# A nanobody against a bacterial tRNA methyltransferase

Our starting design was a 118-residue nanobody, lying with its CDR2, its CDR3 and part of its framework against a bacterial tRNA (guanosine(18)-2'-O)-methyltransferase. None of these binders was made or tested; structures and binding effects alike were computed.

The target: MKKISIKNLEPLLTISRIKRIDKVLSKRSKGISVLLEDIYQGHNISAVLRTCDNLGIQNIYIVQNSNKINLSKGVSLGSEKWVTLNTKKSNETKKAFILRLKKEGYKIISTVPPYKKKSQTIEDFKIKKKMVIAFGNEEKGLSQEILGESDSFINIPMDGFNESYNISVSCAIIMNQIISQAKKQNKLTYLNKKEMNDLRLEWYIKSIRNSSKVIKNLMKKK

The starting binder: EVQLQESGGGLVQAGGSLRLSCAASGSISRNSLMGWYRQAPGKQREVVAVILYDGITLYVDSVKGRFTISRDNAKNTVYLQMNSLKPEDTAVYYCNVKDLRLNKRSEWGKGTLVTVSS

Predicted starting complex, target first:
Amino acid sequence: MKKISIKNLEPLLTISRIKRIDKVLSKRSKGISVLLEDIYQGHNISAVLRTCDNLGIQNIYIVQNSNKINLSKGVSLGSEKWVTLNTKKSNETKKAFILRLKKEGYKIISTVPPYKKKSQTIEDFKIKKKMVIAFGNEEKGLSQEILGESDSFINIPMDGFNESYNISVSCAIIMNQIISQAKKQNKLTYLNKKEMNDLRLEWYIKSIRNSSKVIKNLMKKK
Amino acid sequence: EVQLQESGGGLVQAGGSLRLSCAASGSISRNSLMGWYRQAPGKQREVVAVILYDGITLYVDSVKGRFTISRDNAKNTVYLQMNSLKPEDTAVYYCNVKDLRLNKRSEWGKGTLVTVSS
């Protein structure tokens, strides 16, 4: 069995990889997050994860009745490695999960079509430092359990014949606007040093594991 | 779902040994990271040792050479053999498992108290 000090992981990585990890960690944020309720199509979940990774959103909340999360690897492109998935437990109700988030200080902001519920447009919405933006099922939208616990509601104005965007597109439009405004207003909370160090360990291990397999294969060919 | 059950904590004199065990129920993937963390009074929780499914082990410097992490994949159990214990090792020790493929937030055990008297 190999015994390796945690701080000795860096020599096992390229300098380029270490610099990339440091740059990405310095831009990760925690106060503004995404919640997905009952999103079962893998391409939709995968697209949301990729969007969150690119926007620096570290925490994604998953509320569904199944413990299985299906991903489309061609869509996610490995972005699931770099974001944190916070799932509802099987023995926990959706309401209990939302109440735990509220107890942690989150405002619950639910996305709704403008015709179903009075809501603010994304352009008029006032940014909060700690909030979760909830996106609902592809066909049914958000459940009454989540809508009933919401602190406010937002919509995307639409001028066409269609009454909705694809859920991954809605997430990209809303979250890009919110993150951009949060940066402008100094309302984006970045990870602290402890949180960054915990993720650095995980990301180093993920990077080394792939390299170790390559090194093992090269040694077998001798 | 994974459920964690810890055992093996207790009171021991400096220089002594303890072996912690953590049994995991449910399915453990080949992408799992299992480990031990500790939280001393008034301190933040810190990593002590972690082990991958393929047996690679990592340690914090303060315990390297004194502590040994191991896992039995057939029993879904992770162990922490703690030798040459020091009073500064006094803490609540927590077991943790994490699926690195999905990067899911894992559940923590309830913790087991280790007290090292001088």
């Amino acid at each position: 069995m190999k015994k390796i000090s945690i701080k000795n992981l860096e020599p096992l990585l390229t300098i380029s990889r270490i610099k990339r990890i440091d740059k990405v960690l310095s831009k990760r944020s925690k106060g503004i997050s995404v919640l997905l309720e009952d999103i079962y199509q893998g391409h939709n979940i995968s697209a949301v994860l990729r969007t969150c990774d690119n926007l620096g959103i570290q925490n994604i909340y998953i509320v569904q009745n199944s413990n299985k999360i299906n991903l489309s690897k061609g869509v996610s492109l490995g972005s699931e490695k770099w974001v944190t998935l916070n799932t509802k437990k099987s023995n926990e109700t959706k309401k209990a999960f939302i109440l735990r988030l509220k107890k942690e200080g989150y405002k619950i902001i639910s996305t709704v079509p403008p015709y179903k519920k009075k809501s603010q447009t994304i352009e008029d919405f006032k940014i909060k430092k700690k909030m979760v933006i909830a996106f609902g099922n592809e066909e049914k939208g958000l459940s009454q359990e989540i809508l009933g616990e919401s602190d406010s509601f937002i919509n995307i104005p639409m001028d066409g014949f269609n009454e909705s965007y694809n859920i991954s597109v809605s997430c990209a439009i809303i979250m890009n606007q919110i993150i951009s405004q949060a940066k402008k207003q100094n309302k984006l909370t970045y990870l602290n040093k402890k949180e960054m160090n915990d993720l650095r360990l995980e990301w180093y291990i993920k990077s080394i594991r792939n390299s170790s397999k390559v090194i093992k294969n090269l040694m077998k060919k001798k | 779902e994974v459920q964690l059950q810890e055992s093996g904590g207790g009171l021991v004199q400096a220089g002594g040994s303890l072996r912690l065990s953590c049994a995991a129920s449910g399915s453990i993937s080949r992408n799992s990271l299992m480990g031990w963390y500790r939280q001393a009074p008034g301190k933040q929780r810190e990593v002590v040792a972690v082990i991958l499914y393929d047996g690679i082990t990592l340690y914090v410097d303060s315990v390297k050479g004194r502590f040994t992490i191991s896992r039995d994949n057939a029993k879904n159990t992770v162990y922490l053999q703690m030798n040459s214990l020091k009073p500064e090792d006094t803490a609540v020790y927590y077991c943790n498992v994490k699926d690195l493929r999905l990067n899911k937030r894992s559940e923590w055990g309830k913790g087991t108290l280790v007290t090292v008297s001088s």

Numbering ran sequentially along each chain, without an antibody scheme. In CDR2, Thr57 and Tyr59 paired backbones with the target's N-terminal segment, while Leu58 lay against target Ile4, Leu9 and Ile205. CDR3 paired with the target's strand at Leu85 and reached its helical Glu202 and Lys206. Each variant was built on, and compared with, the best design so far, which I'll call the template.

## Leu58→Tyr, Tyr59→Leu, Leu100→Met, Arg105→Lys

Provided these four substitutions were present, the binder's predicted hold loosened sharply. Leu58 had sat among aliphatic target side chains, where a tyrosine may have been too bulky, and Leu100 had rested on target Lys206. But the variant could not be placed reliably, so no single cause stood out.

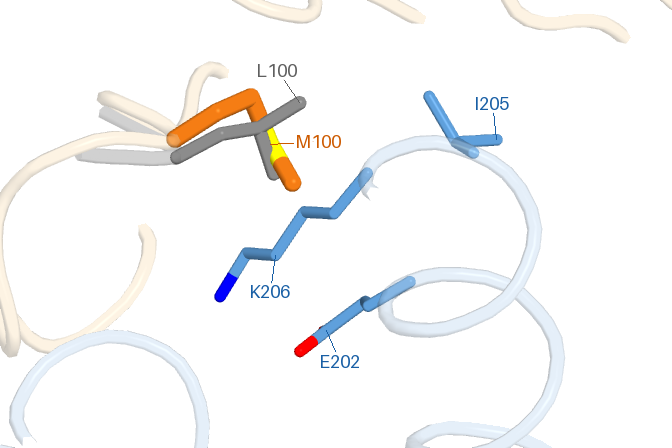
Leu100→Met near target Glu202, Ile205 and Lys206, overlaid on the template's pose, with the old side chain gray, the new one orange and the target blue. Throughout, dashed lines are the polar contacts of just the one model drawn; only those that persist from model to model count as bonds in the text.

## Leu52→Thr, Tyr59→Phe, Leu102→Pro, Arg105→Lys

This variant was one to drop, predicted to bind worse. The binder's Leu52 had touched target Ile205, and its Leu102 target Leu71. Threonine offers less nonpolar surface and proline constrains a loop, but without a dependable pose these remained guesses.

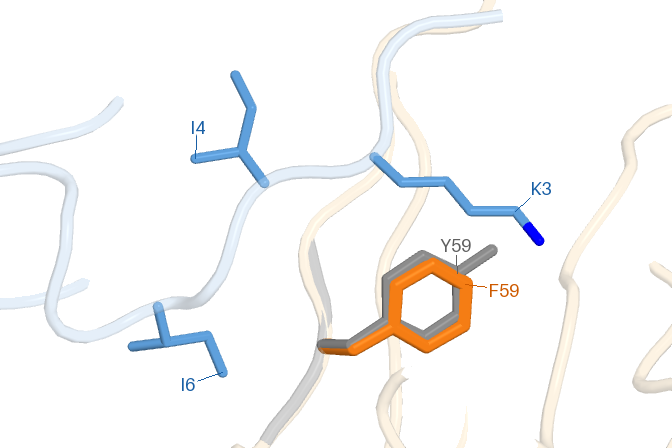
Tyr59→Phe near target Lys3, Ile4 and Ile6, overlaid on the template's pose.

## Leu58→Ile, Tyr59→Ile, Arg101→Gln, Arg105→Lys

For this binder, the four substitutions hindered predicted binding. Tyr59 had leaned on target Lys3, Arg105 had hydrogen-bonded to target Asn86, and Arg101 had only grazed the surface. The new pose was uncertain. Notice that every variant so far had altered both Tyr59 and Arg105, so their effects could not be separated.

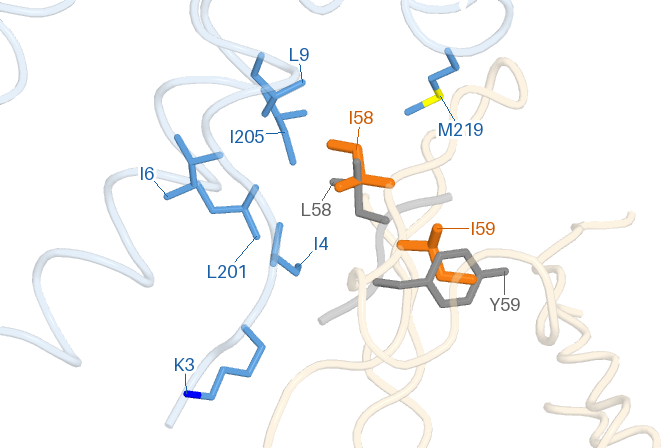
Leu58→Ile and Tyr59→Ile among target Lys3, Ile4, Ile6, Leu9 and Ile205.

## Arg30→Tyr, Leu100→Arg

What this pair did to predicted binding was weaken it greatly. The binder's Arg30 and Leu100 had made backbone hydrogen bonds to target Arg209 and Lys206, respectively. An arginine beside that lysine might have been repelled, though no trustworthy pose emerged to show it.

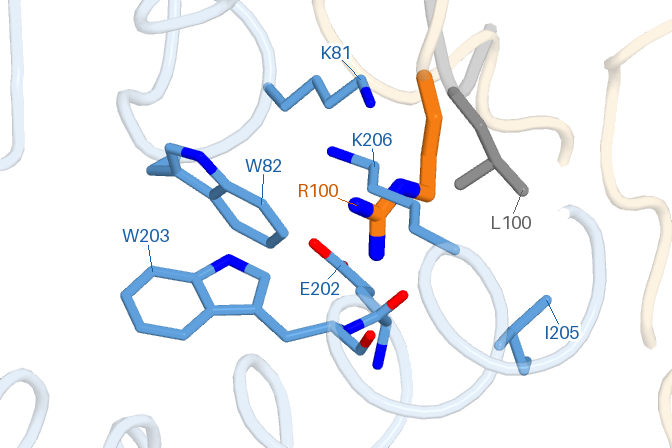
Leu100→Arg near target Lys81, Glu202 and Lys206, overlaid on the template's pose.

## Arg30→Glu, Thr57→Val

Here's the takeaway for these two: predicted binding deteriorated. Thr57 had bonded to target Ile4 backbone to backbone, and Arg30 had also used its main chain. The new residues could in principle do the same, so the old contacts did not explain the loss, and the new ones were unresolved.

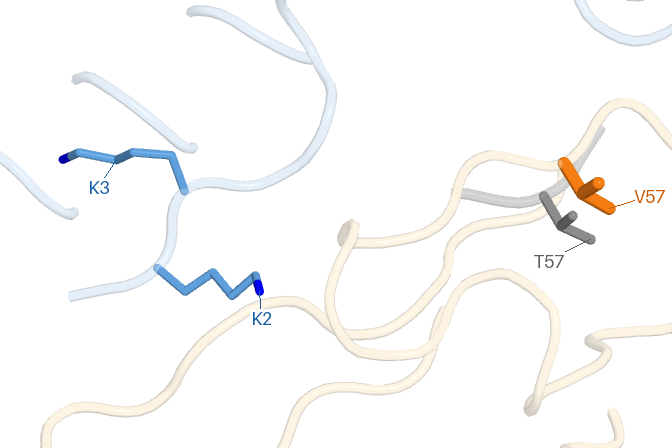
Thr57→Val near target Lys2 and Lys3.

## Leu52→Pro, Lys98→Gln

With this pair present, the modelled grip became far looser. Glutamine lacks the charge with which the binder's Lys98 had formed a salt bridge to target Glu202, and proline may have distorted CDR2 where Leu52 had met target Ile205. No convincing pose was found, and either could have been responsible.

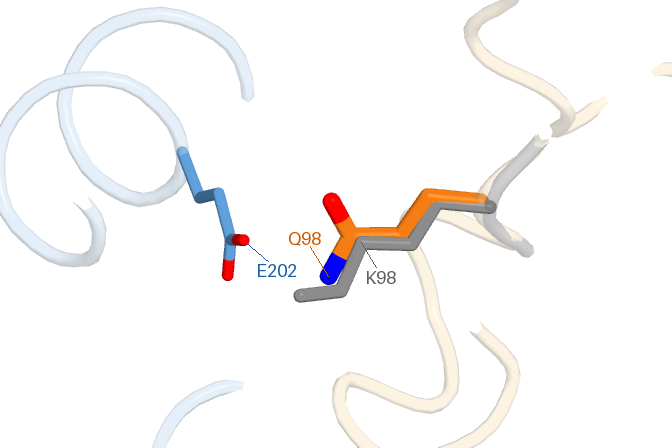
Lys98→Gln beside target Glu202, overlaid on the template's pose.

## Leu58→Ile, Lys104→Val

This variant was a keeper, predicted to bind far better, and it became the template. Ile58 retained leucine's partners and added target Ser5, Ile6 and Leu201, spanning the patch between the N-terminal segment and the helix. Where Lys104 had skimmed the target's strand, valine settled against Leu85 and Thr87. Side chains branched at the β-carbon favor extended backbones, which may have helped.

The binder's Glu46 also gained a salt bridge to target Lys194, while its Leu33 and Val47 lost contacts. Leu58→Ile had already appeared in a losing combination, so the credit belonged to the pair.

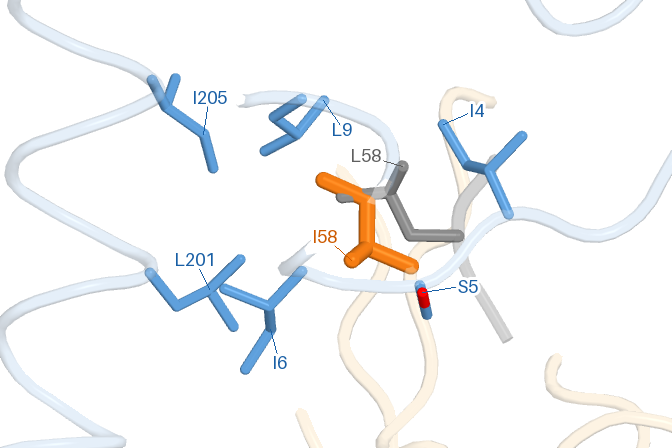
Leu58→Ile among target Ile4, Ser5, Ile6, Leu9, Leu201 and Ile205.

## Ile56→Val, Ser106→Tyr

For this binder, these substitutions helped predicted binding, and both were carried forward. Val56 covered the same helical surface as isoleucine had: target Ser212, Ile215, Lys216 and Met219. Position 106 made no lasting contact before or after. Elsewhere, the binder's Val47 reached target Asp198, while its Ile58 left target Ile4. The contacts offered no clear reason for the gain.

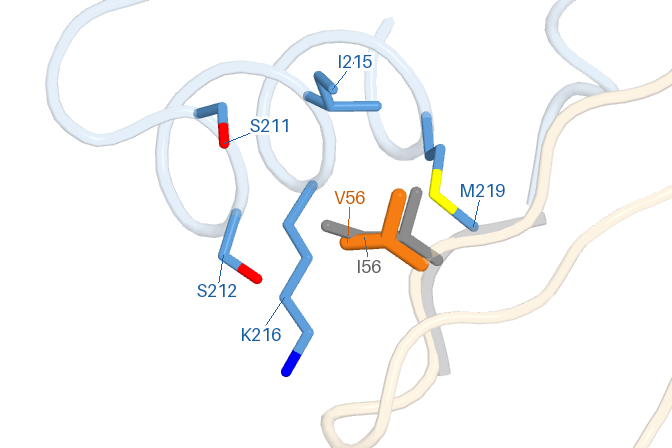
Ile56→Val against target Ser212, Ile215, Lys216 and Met219.

## Ile28→Val, Asn103→Gly, Val104→Ile, Glu107→Asp

What these four did to predicted binding was strengthen it, giving us a new template. Gly103 gave up asparagine's hydrogen bonds to target Lys81, Val83 and Lys206 but kept the backbone pairing with Leu85. The larger Ile104 regained target Thr87, which valine had by then lost. Asp107 preserved the salt bridges to target Lys89 and Arg100, though it still sat near the like-charged Glu92.

Position 28 stayed off the interface, while the binder's Tyr37 gained a hydrogen bond to target Asp198 and its Leu33 returned to Ile205. Perhaps CDR3 sat more comfortably along the strand, but no substitution was isolated.

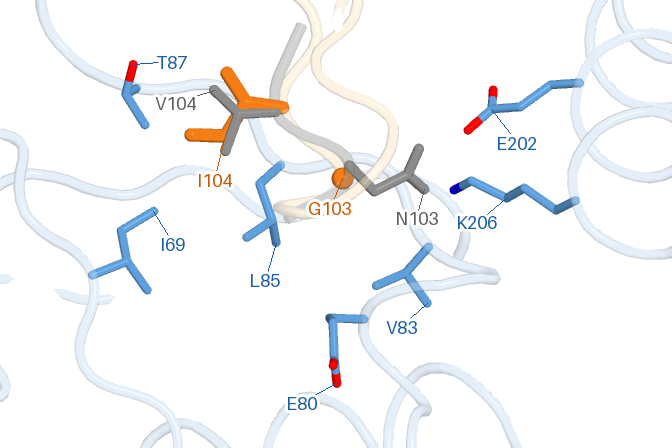
Asn103→Gly and Val104→Ile near target Val83, Leu85, Thr87 and Lys206.

## Leu52→Phe, Gly103→Val

The takeaway for this pair was that predicted binding fell steeply. Phe52 actually touched more than leucine had, reaching target Ile205, Ser211, Ser212 and Ile215. However, Val103 lost the backbone bond to target Leu85, and the binder's Tyr37 and Gln44 lost hydrogen bonds to target Asp198 and Asn192. The added bulk may have unseated the binder.

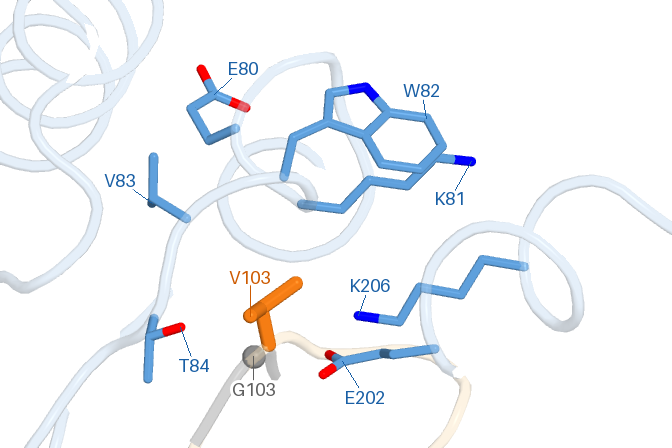
Gly103→Val near target Glu80, Lys81, Val83 and Thr84.

## Val50→Thr, Leu52→Tyr, Val56→Phe, Tyr59→Leu

Once these four were present, the predicted hold slackened severely. All lay in CDR2. Threonine put a hydroxyl where Val50 had met target Leu201, aromatic rings replaced smaller side chains facing the target's helices, and the ring that had rested on target Lys3 was gone. Crowding was plausible, but the pose was too uncertain to tell.

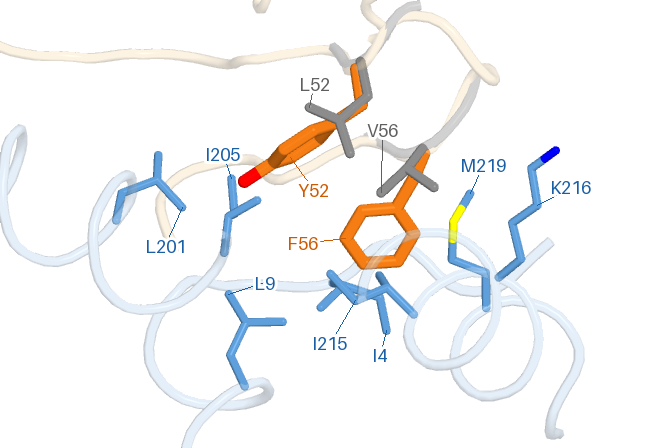
Val56→Phe and Leu52→Tyr near target Ile205, Ile215 and Met219, overlaid on the template's pose.

## Val56→Asp, Leu102→Arg

This variant was discarded, with much weaker binding predicted. Val56 had lain against target Ile215 and Met219, a poor setting for a carboxylate even with Lys216 nearby. Leu102 had only brushed target Glu80 and Leu85. That made aspartate the likelier culprit, although there was no reliable pose to check.

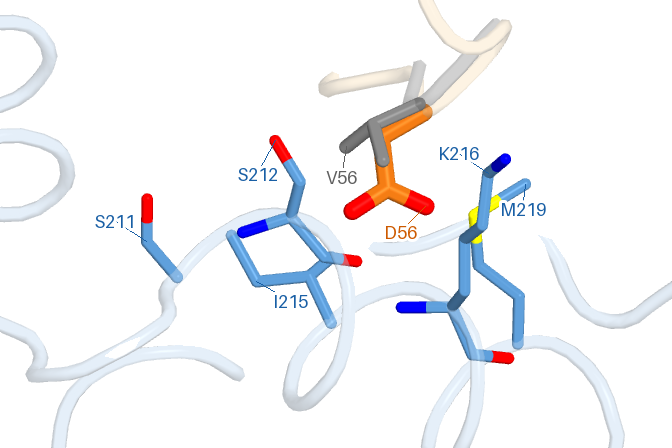
Val56→Asp near target Ile215, Lys216 and Met219, overlaid on the template's pose.

## Ile58→Val, Gly103→Val

For this binder, the two valines hindered predicted binding. The shorter Val58 no longer reached target Ile205. This time Val103 kept its backbone bond to target Leu85 and touched Lys81, but its neighbors suffered: Leu100 left target Glu202, and Ile104 left target Thr87. The binder's Leu33 also slipped off Ile205.

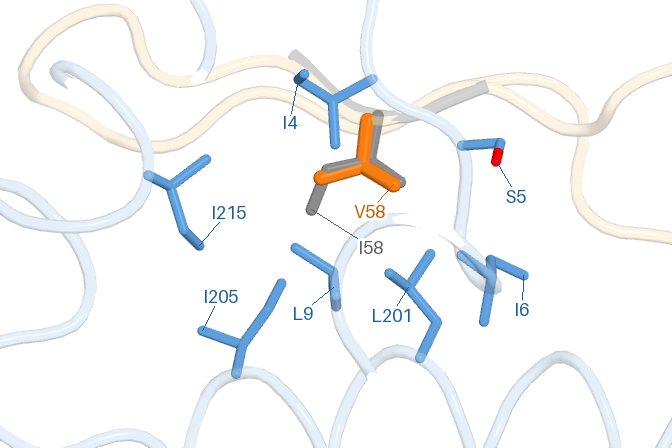
Ile58→Val among target Ile6, Leu9, Leu201 and Ile205.

## Thr57→Ser, Ile58→Val

What this pair did to predicted binding was leave it about as it was, so the template stayed. Ser57, like threonine, hardly met target Ile4 and Met219. Val58 again fell short of target Ile205, and the binder's Asp54 and Leu100 lost contacts with target Lys216 and Lys206. Unless serine was compensating, valine at 58 was tolerable, which pointed to Gly103→Val as the previous variant's main cost.

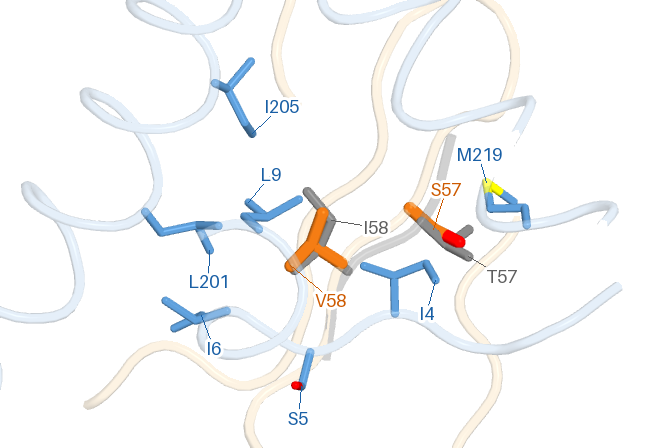
Ile58→Val and Thr57→Ser near target Ile4, Leu9, Ile205 and Met219.

## Lys98→Arg, Asp107→His

Here's the takeaway for these two: predicted binding deteriorated badly. Lys98 had bridged target Asp198 and Glu202, whereas arginine kept only Glu202. His107 lost aspartate's salt bridges to target Lys89 and Arg100. The whole binder shifted, its Tyr37 leaving target Asp198 and its Gln44 finding Glu195. The lost charge pairs may have been holding it in register.

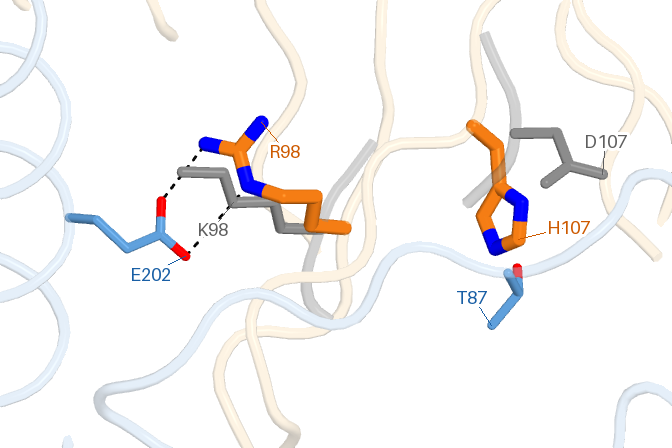
Asp107→His and Lys98→Arg near target Thr87 and Glu202, with the template overlaid on the variant's pose.

## Val56→Phe, Ile58→Val, Arg101→Ile, Asp107→Glu

With these four in place, the computed hold loosened greatly. Phe56 abandoned the target helix that valine had covered and met Ile4 and Leu9 instead, and the binder's nearby Asp54 lost its hydrogen bond to target Ser212. Val58 kept isoleucine's partners, and position 101 remained peripheral. Glu107 bridged target Arg100 but no longer Lys89. Since glutamate had served in earlier templates and Val58 had seemed tolerable, the ring at 56 was the leading suspect.

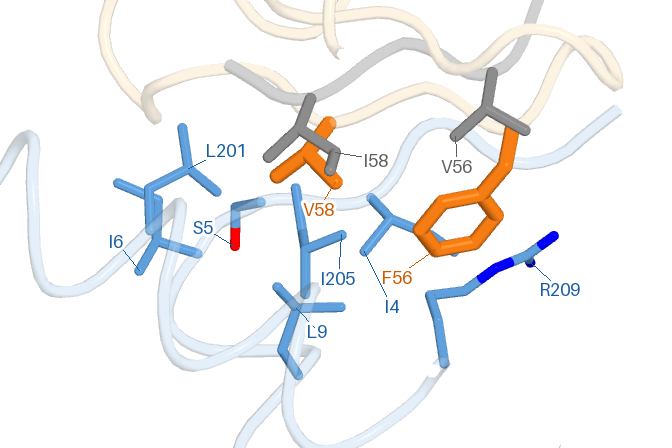
Ile58→Val and Val56→Phe near target Ile4, Leu9, Leu201 and Ile205.

## Leu102→Ile, Asp107→Tyr

This variant was dropped, predicted to bind far worse. Leu102→Ile was a modest change at the edge of the interface, whereas tyrosine removed the binder's charge facing target Lys89 and Arg100. No firm pose emerged, but both variants lacking an acid at 107 had now fared badly, each alongside another substitution.

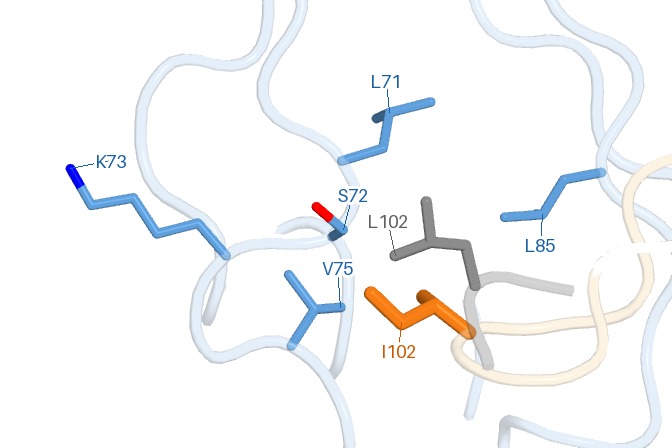
Leu102→Ile near target Leu71, Val75 and Leu85.

## What this target wants from a binder

The best design carried Ile28→Val, Ile56→Val, Leu58→Ile, Asn103→Gly, Lys104→Ile, Ser106→Tyr and Glu107→Asp. It was predicted to bind far better than the start, with a confidently modelled interface.

Its sequence: EVQLQESGGGLVQAGGSLRLSCAASGSVSRNSLMGWYRQAPGKQREVVAVILYDGVTIYVDSVKGRFTISRDNAKNTVYLQMNSLKPEDTAVYYCNVKDLRLGIRYDWGKGTLVTVSS

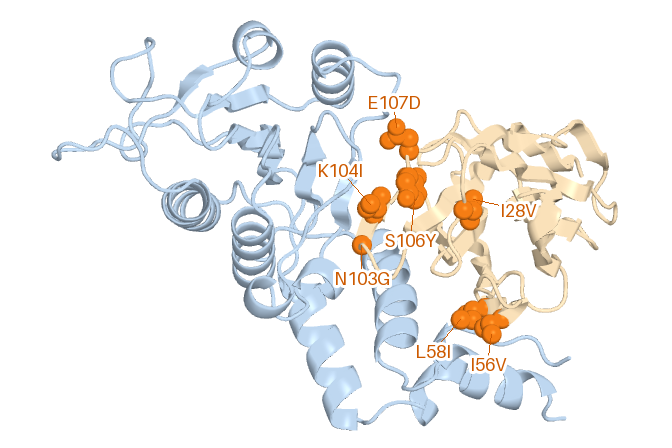
The final complex, with the target pale blue, the binder pale orange and side chains that differ from the start as orange spheres.

The predictions favored compact aliphatic side chains in CDR2: isoleucine, or perhaps valine, at 58 against target Ile6, Leu9 and Leu201, and valine at 56 against target Ile215 and Met219. In CDR3 they favored backbone pairing with target Leu85, with glycine at 103 and isoleucine at 104.

They also favored matched charges, with the binder's Lys98 facing target Asp198 and Glu202, and an acid at 107 facing target Lys89 and Arg100. The binder's Glu46 and Asp54 added salt bridges to target Lys194 and Lys216, though neither was varied.

The predictions argued against aromatic rings at binder positions 52 and 56, a charge at 56, valine at 103, losing the acid at 107, and replacing Tyr59, Lys98, Leu100 or Arg105. Because substitutions always came in groups, each of these preferences remained an inference.